# Substitutions in a minibinder directed at a gamma-glutamylcyclotransferase AIG2-like protein

The target was a gamma-glutamylcyclotransferase AIG2-like domain-containing protein from Rhodobacterales.

Target sequence: MTNFFGYGSLVNLKTHKYLNPHPTEIEGWKREWVSSSIHNIAFLSVIPCNFTILQGMRASTKNIGWHALDSRETGYKRHDLPQYGMQMYIGDPAYIDKNIKKPILLSYLDCVIQGFYQHFGREGVAAFFQTTNNWDHPILDDRNSPQYPRSTILSENELNLVNKHLENL

Starting binder sequence: SKPRKIVEEVLDLQGLNLTEAEKEEFIQEDLAEYEKLRKKYGELTEAQLEEFTNKSYDRLKAFYERKHGKLAGIE

A model of the two together, with the target as the first chain:
Amino acid sequence: MTNFFGYGSLVNLKTHKYLNPHPTEIEGWKREWVSSSIHNIAFLSVIPCNFTILQGMRASTKNIGWHALDSRETGYKRHDLPQYGMQMYIGDPAYIDKNIKKPILLSYLDCVIQGFYQHFGREGVAAFFQTTNNWDHPILDDRNSPQYPRSTILSENELNLVNKHLENL
Amino acid sequence: SKPRKIVEEVLDLQGLNLTEAEKEEFIQEDLAEYEKLRKKYGELTEAQLEEFTNKSYDRLKAFYERKHGKLAGIE
């Protein structure tokens, strides 16, 4: 099995070059913000949620291999999705702190939203917000000095789109 | 060179925000690791090159953390 399903930054093809990327979706999962137990930031994970459609990106590790991707996703564990012929990364409970709402890096969120916008359009960005839980984390605006290792440069239109959704939280 | 091209691909595929100077520094560190293997084994087998490449991803993550502080891998 060489296919993975990305639901966060892996949706943004500026962050990797895995083989045969295709926009896709799975049923029964919802995104959520969780706090890192070892860093002062929040990150995206998934939780079971019946009847929810989760948009994301399918791609293959055949060109690079799983080790490189596992190294990128250190705070996660691989989870089989056998009905889809894919694996996805779920936040490792050992790396999640449930007692505090740590900040979401805006540079990280920008990167993720850019990916959803590029592959699913404005409706996909709206769906990202509707299928993601725990927006009660503070947002740290680090756009002037991005702290997310794979942060990307957003166009004016992309920045306006992210800002509009954040205003409605 | 062939080992340099391998390390350049590792950098390109991981997409980490590093300056050109930082990328060159990592390349030189990783080429030094390659040269240690060459001295020990001579011409490397395909399996040994695959292991070098896999460990290069791990060394790159450590290198980034060393230069920029520790951040968790974030999907």

All structures and binding outcomes described here were predicted computationally rather than measured.

1. Glu75 to Arg, at the binder's C-terminus, made predicted binding no different from that of the starting design, which remained the baseline. Glu75 had hydrogen-bonded to the backbone of target Tyr7, Gly8 and Ser9. Arg75 gave up these bonds but still lay against target Glu73 and Tyr76, forming a salt bridge with the former. The new charge pair may have offset the loss.

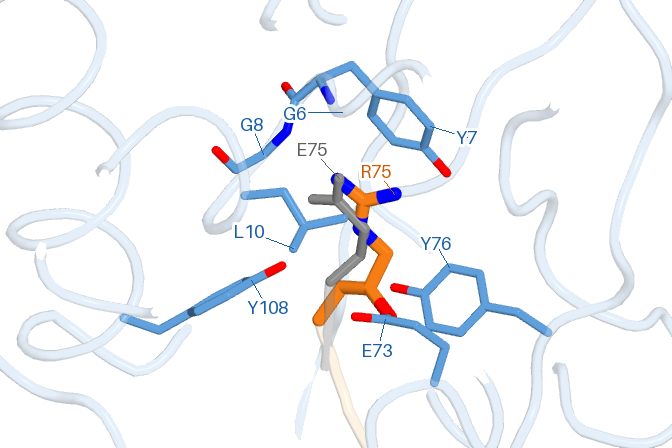
Glu75 to Arg near target Tyr7, Gly8, Glu73 and Tyr76, with the old side chain gray, the new one orange and target residues blue. The close-ups each come from a single predicted structure, whose polar contacts are dashed; a bond that most other predictions lack is treated as absent in the text.

2. The mutant combining Asn54 to Thr and Tyr64 to Lys, both in the binder's third helix, fell far below the baseline in predicted binding. Asn54 had contacted target His67, and the Tyr64 ring had rested on target Pro149. The mutant could not be placed reliably on the target, so its contacts were unknown and neither substitution could be singled out.

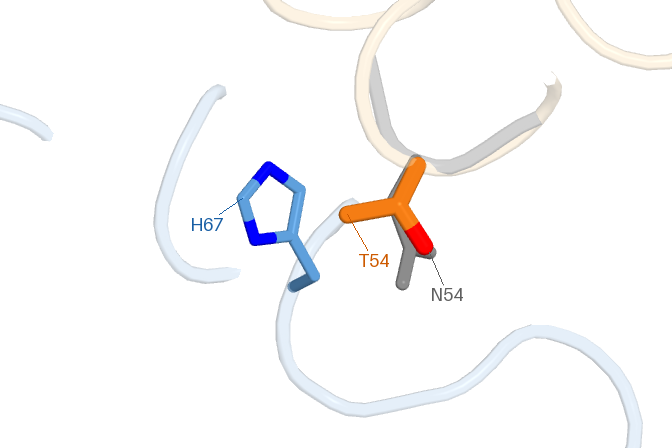
Asn54 to Thr beside target His67, with the mutant laid onto the earlier design's pose.

3. For the mutant with Leu71 to Asp and Glu75 to Ser, both in the binder's tail, predicted affinity rose. Leu71 had only grazed target His39 and Pro149, whereas Asp71 hydrogen-bonded to His39. Ser75 lost the glutamate's bonds to target residues 7 to 9, but its side chain bonded to target Glu73. A polar partner for His39 and the removal of an acid beside Glu73 were both plausible contributors. This mutant became the baseline.

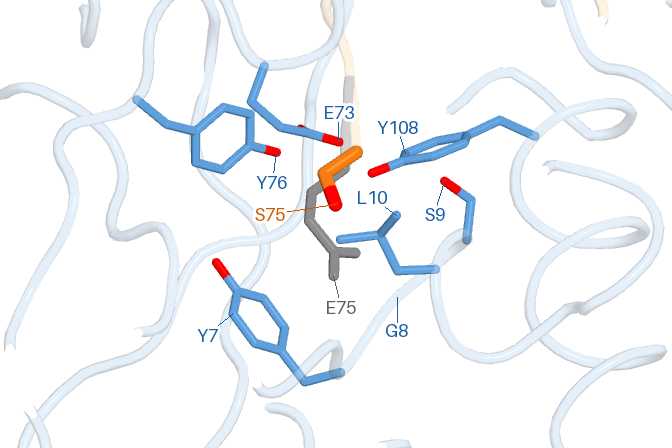
Glu75 to Ser among target Tyr7, Gly8, Ser9, Glu73, Tyr76 and Tyr108.

4. Swapped into the baseline, Asn17 to Tyr impaired predicted binding. In the loop after the binder's first helix, the Asn17 side chain had hydrogen-bonded to target Ser151 and to the backbone of Pro149 and Ser151. Tyr17 kept the main-chain bond to Pro149 but otherwise only leaned on target Pro146 and Ser151. Ring packing was apparently a poor replacement for the short amide's bonds.

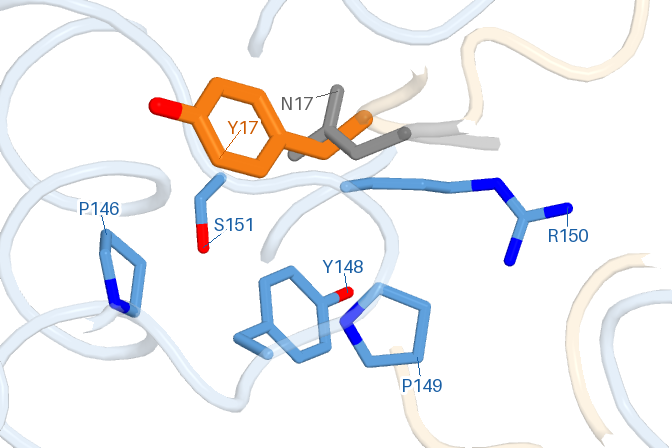
Asn17 to Tyr beside target Pro146, Pro149 and Ser151.

5. As a result of Ala72 to Ile and Gly73 to Lys in the binder's tail, predicted affinity was neither gained nor lost. Ile72 stayed on target Pro149 but lacked the alanine's backbone bond to target Arg150. Lys73 reached target His39, Ile41, Phe43 and Tyr76, while binder Ile74 left Ile41, Phe43 and Tyr108. The tail seemed to have traded one set of contacts for another, and the baseline was kept.

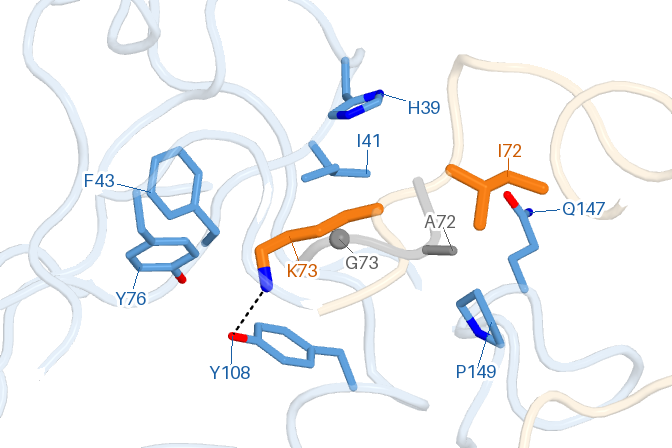
Gly73 to Lys and Ala72 to Ile near target His39, Ile41, Phe43, Tyr76 and Pro149, with the old binder laid onto the new pose.

6. Asn54 to Asp together with Asp71 to Leu made predicted binding weaker. Binder Asp54 touched target His67 just as the asparagine had. Leu71 exchanged the hydrogen bond to target His39 for packing against target Ile41, Gln147 and Pro149. This was consistent with a preference for aspartate at binder position 71, although the added charge at position 54 could also have been responsible.

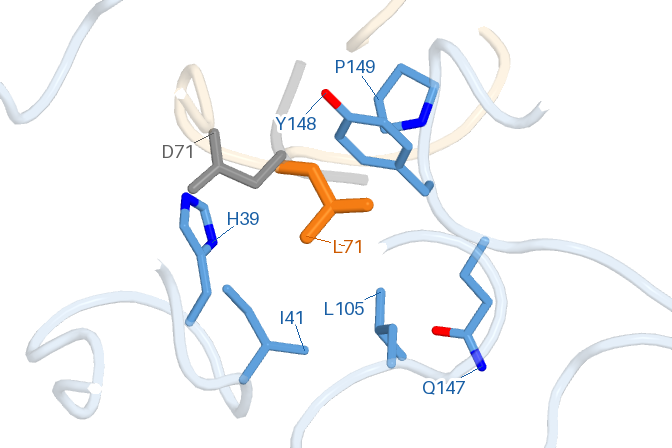
Asp71 to Leu among target His39, Ile41, Gln147 and Pro149.

7. The pair Leu16 to Trp and Asn17 to Gln was predicted to underperform the baseline by a wide margin. Binder Trp16 covered target Pro149 as well as Arg150, the leucine's partner. The longer Gln17 still reached the backbone of target Ser151 but lost the side-chain bonds to the Ser151 hydroxyl and the Pro149 backbone. Binder Gln14 also lost its backbone bond to Arg150. Either enlargement might have disturbed the loop's fit.

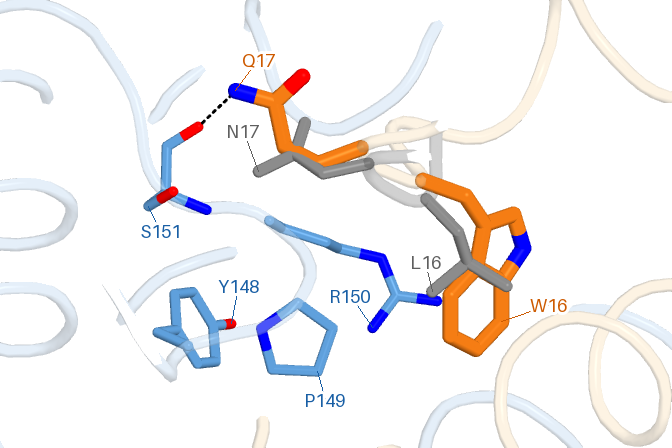
Asn17 to Gln and Leu16 to Trp beside target Pro149, Arg150 and Ser151.

8. For the Asp58 to Arg mutant, predicted affinity stayed level, and the baseline was unchanged. Asp58, in the binder's third helix, had hydrogen-bonded to target His67 and Ser71, whereas Arg58 made no lasting contact. Binder Tyr57 gained packing on His67, and binder Leu13 on target Ala68. The aspartate's bonds therefore appeared dispensable, or were compensated nearby.

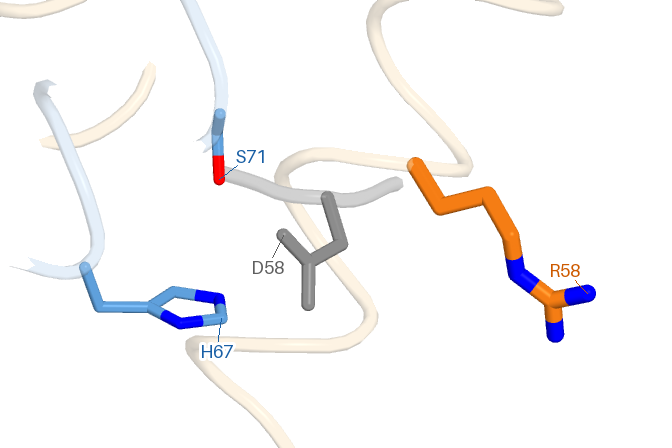
Asp58 to Arg near target His67 and Ser71.

9. Introduced into the baseline, Asn17 to Asp did not appreciably alter predicted binding and was not retained. Binder Asp17 preserved the main-chain bond to target Pro149 and the side-chain bond to target Ser151. The side-chain bonds to the target backbone disappeared, as expected of a carboxylate with no hydrogen to donate. Asparagine's shape and its reach to the Ser151 hydroxyl seemed to matter more than its amide.

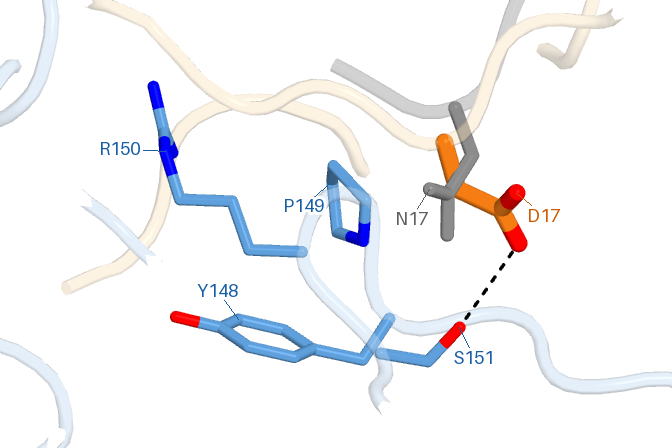
Asn17 to Asp beside target Pro149 and Ser151.

10. With Gln14 to Phe, in the binder's first helix, a large amount of predicted affinity was gained. Gln14 had hydrogen-bonded to the backbone of target Ala68. Phe14 instead lay against Ser71 and Arg72 of the same target helix and kept the backbone bond to target Arg150. An aromatic face can pack well along an arginine side chain, which may explain the gain. Binder Ile74 also moved onto Arg72, leaving target Ile41, Phe43 and Tyr108. This mutant became the baseline.

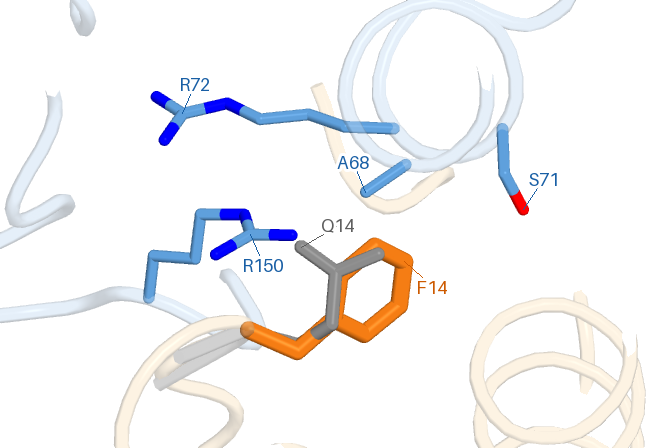
Gln14 to Phe among target Ala68, Ser71, Arg72 and Arg150.

11. Ile74 to Leu, in the binder's tail, made predicted binding stronger. Leu74 kept the packing on target Pro149 and the backbone bond to target Arg150, but no longer touched target Arg72. Binder Ser75 gained packing and a hydrogen bond with target Tyr76. Moving the side-chain branch away from the backbone may have let the terminus settle better. The substitution was carried into the baseline.

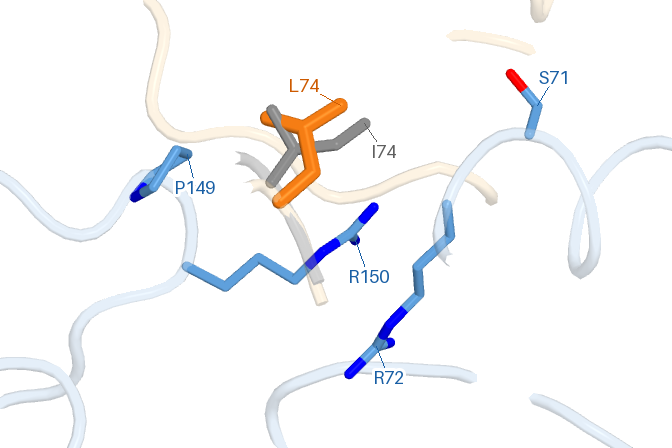
Ile74 to Leu near target Arg72, Pro149 and Arg150.

12. The mutant carrying Leu16 to Phe and Ala72 to Leu trailed the baseline badly in predicted binding. Binder Phe16 spread from target Arg150 onto Pro149, and binder Leu72 contacted target His39 and Pro149 in place of Gln147. Meanwhile, binder Asn17 lost its packing and side-chain bond with Pro149, and binder Asp12 its salt bridge with target Lys17. Crowding around the proline was a possible cause, though the two substitutions were not separated.

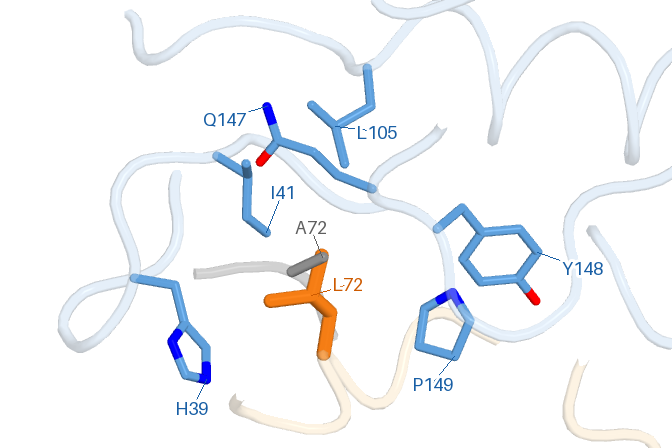
Ala72 to Leu among target His39, Gln147 and Pro149.

13. For the Ser75 to His mutant, predicted affinity was about level with the baseline, so serine was kept. Binder His75 retained backbone bonds to target Ser9 and Tyr148 and nestled against target Phe43, Tyr76 and Tyr108. It lost the serine's side-chain bond to Tyr76 and backbone bond to target Arg72. Aromatic packing apparently balanced these losses.

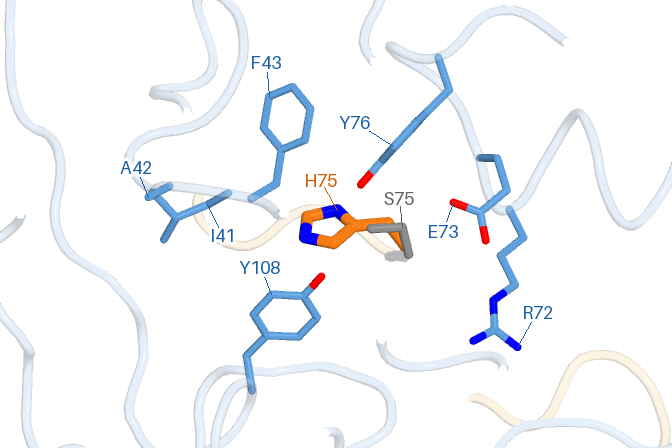
Ser75 to His among target Phe43, Arg72, Tyr76 and Tyr108.

14. Placed in the baseline, Asp58 to Glu and Leu74 to Ile severely impaired predicted binding. Binder Glu58 lost the bonds to target His67 and Ser71 and only brushed the latter. Ile74 added contacts with target His39, Ile41 and Tyr148, the binder shifted on the target, and its Asp12 salt bridge to target Lys17 broke. Restoring isoleucine undid an earlier gain and probably explained part of the drop. The bonds lost at position 58 were a doubtful explanation for the rest, since arginine had shed them harmlessly.

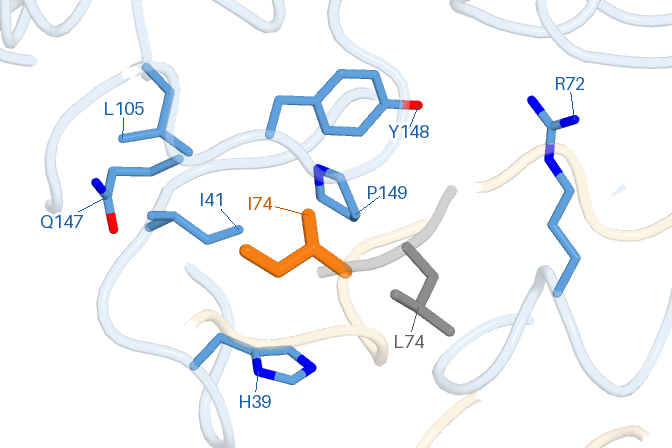
Leu74 to Ile among target His39, Ile41, Tyr148 and Pro149.

15. As a result of Asn17 to Thr, much predicted affinity was lost. Binder Thr17 still hydrogen-bonded to the backbone of target Pro149 but no longer engaged target Ser151. In the binder's tail, Asp71, Ala72 and Leu74 lost their contacts with target Asn40, Gln147 and Pro149, respectively. Given that aspartate had been tolerated, the short, branched threonine probably failed to supply an important bond to the Ser151 side chain.

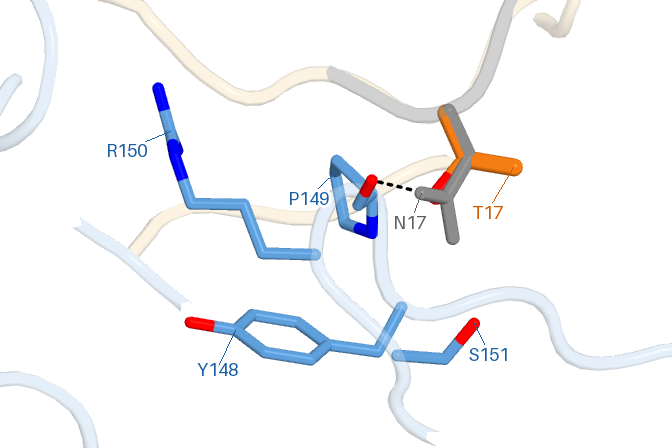
Asn17 to Thr beside target Pro149 and Ser151.

16. Asn17 to Ile with Lys70 to Asp made predicted binding weaker. Binder Ile17 lay against target Pro149, Arg150 and Ser151 and kept the main-chain bond, but could form no side-chain hydrogen bonds. In the tail, Asp70 bonded to target His39 through its side chain, where Lys70 had used its backbone. The result fitted a need for the Ser151 bond, although the charge reversal at position 70 was not tested alone.

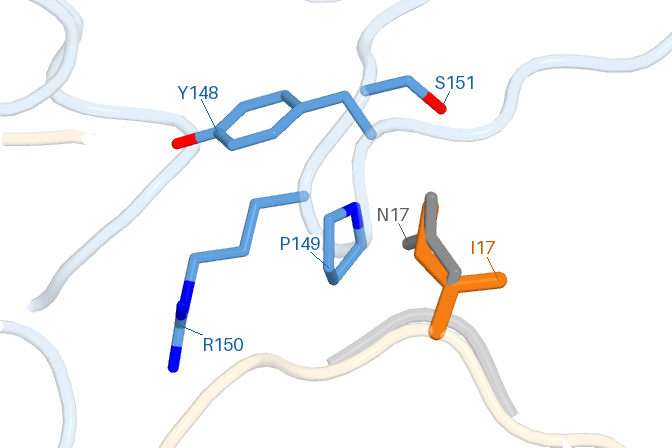
Asn17 to Ile beside target Pro149, Arg150 and Ser151.

17. The Gly73 to Ser mutant was predicted to bind far less well than the baseline. Binder Gly73 had made only glancing contact with target His39, Tyr148 and Pro149. Ser73 instead sat against target Glu73 and Thr74, bonding to the Thr74 backbone, while binder residues 70 to 72 lost their hold on target His39, Asn40 and Gln147. Glycine may have permitted a tail conformation particular to this baseline, since lysine had been tolerated here, alongside Ile72, in an earlier one.

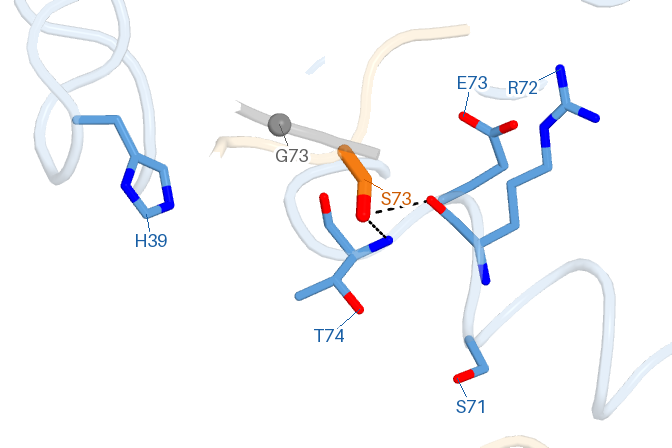
Gly73 to Ser near target His39, Glu73 and Thr74.

18. For the mutant with Asp12 to Thr and Tyr64 to Phe, predicted affinity fell. Thr12, in the binder's first helix, lost the salt bridge to target Lys17 and found no stable partner. Binder Phe64 rested on target Pro149 as the tyrosine had, while the tail lost contacts with target Asn40, Gln147 and Pro149. The missing charge pair was one possible cause, but it had also broken without penalty in mutant 8, and the missing tyrosine hydroxyl could not be excluded.

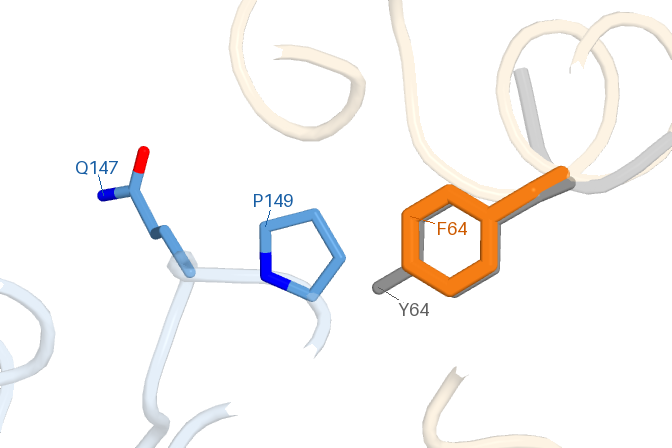
Tyr64 to Phe near target Gln147 and Pro149.

The best design overall was mutant 11, which carried Gln14 to Phe, Leu71 to Asp, Ile74 to Leu and Glu75 to Ser. Its modelled interface was confident, and it was predicted to bind far better than the starting design.

Final binder sequence: SKPRKIVEEVLDLFGLNLTEAEKEEFIQEDLAEYEKLRKKYGELTEAQLEEFTNKSYDRLKAFYERKHGKDAGLS

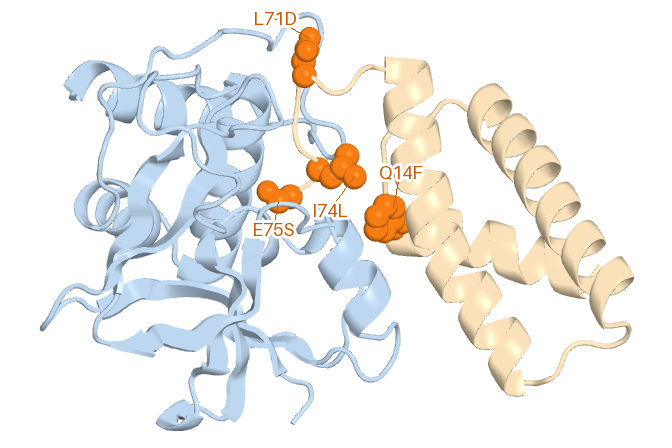
The final complex, with the target pale blue, the binder pale orange and the side chains that differ from the start shown as orange spheres.

The predictions favored a binder that gripped both the target helix spanning His67 to Arg72 and the target loop from Pro149 to Ser151. The clearest preferences were for an aromatic ring at binder position 14, lying on target Ser71 and Arg72, and for Asn or Asp at position 17, bonding to the target Ser151 side chain. The best design also kept binder Leu13 against target Lys17 and Ile64, Asp12 paired with target Lys17, Leu16 on target Arg150, Asn54 and Tyr57 on target His67 and Ala68, and Tyr64 on target Pro149. None of these was varied alone.

In the binder's tail, the predictions favored glycine at position 73 and leucine over isoleucine at position 74, against target Pro149. Asp71 and Ser75 helped as a pair, although in the final model Asp71 bonded through its backbone to target Asn40 rather than to His39. Position 75 accepted varied side chains, and position 58 tolerated arginine. The predictions argued against Tyr or Thr at position 17, serine at position 73 and, less certainly, bulky aromatics at position 16. Added packing seldom helped when it came at the expense of the hydrogen bonds to the target's Pro149 to Ser151 loop.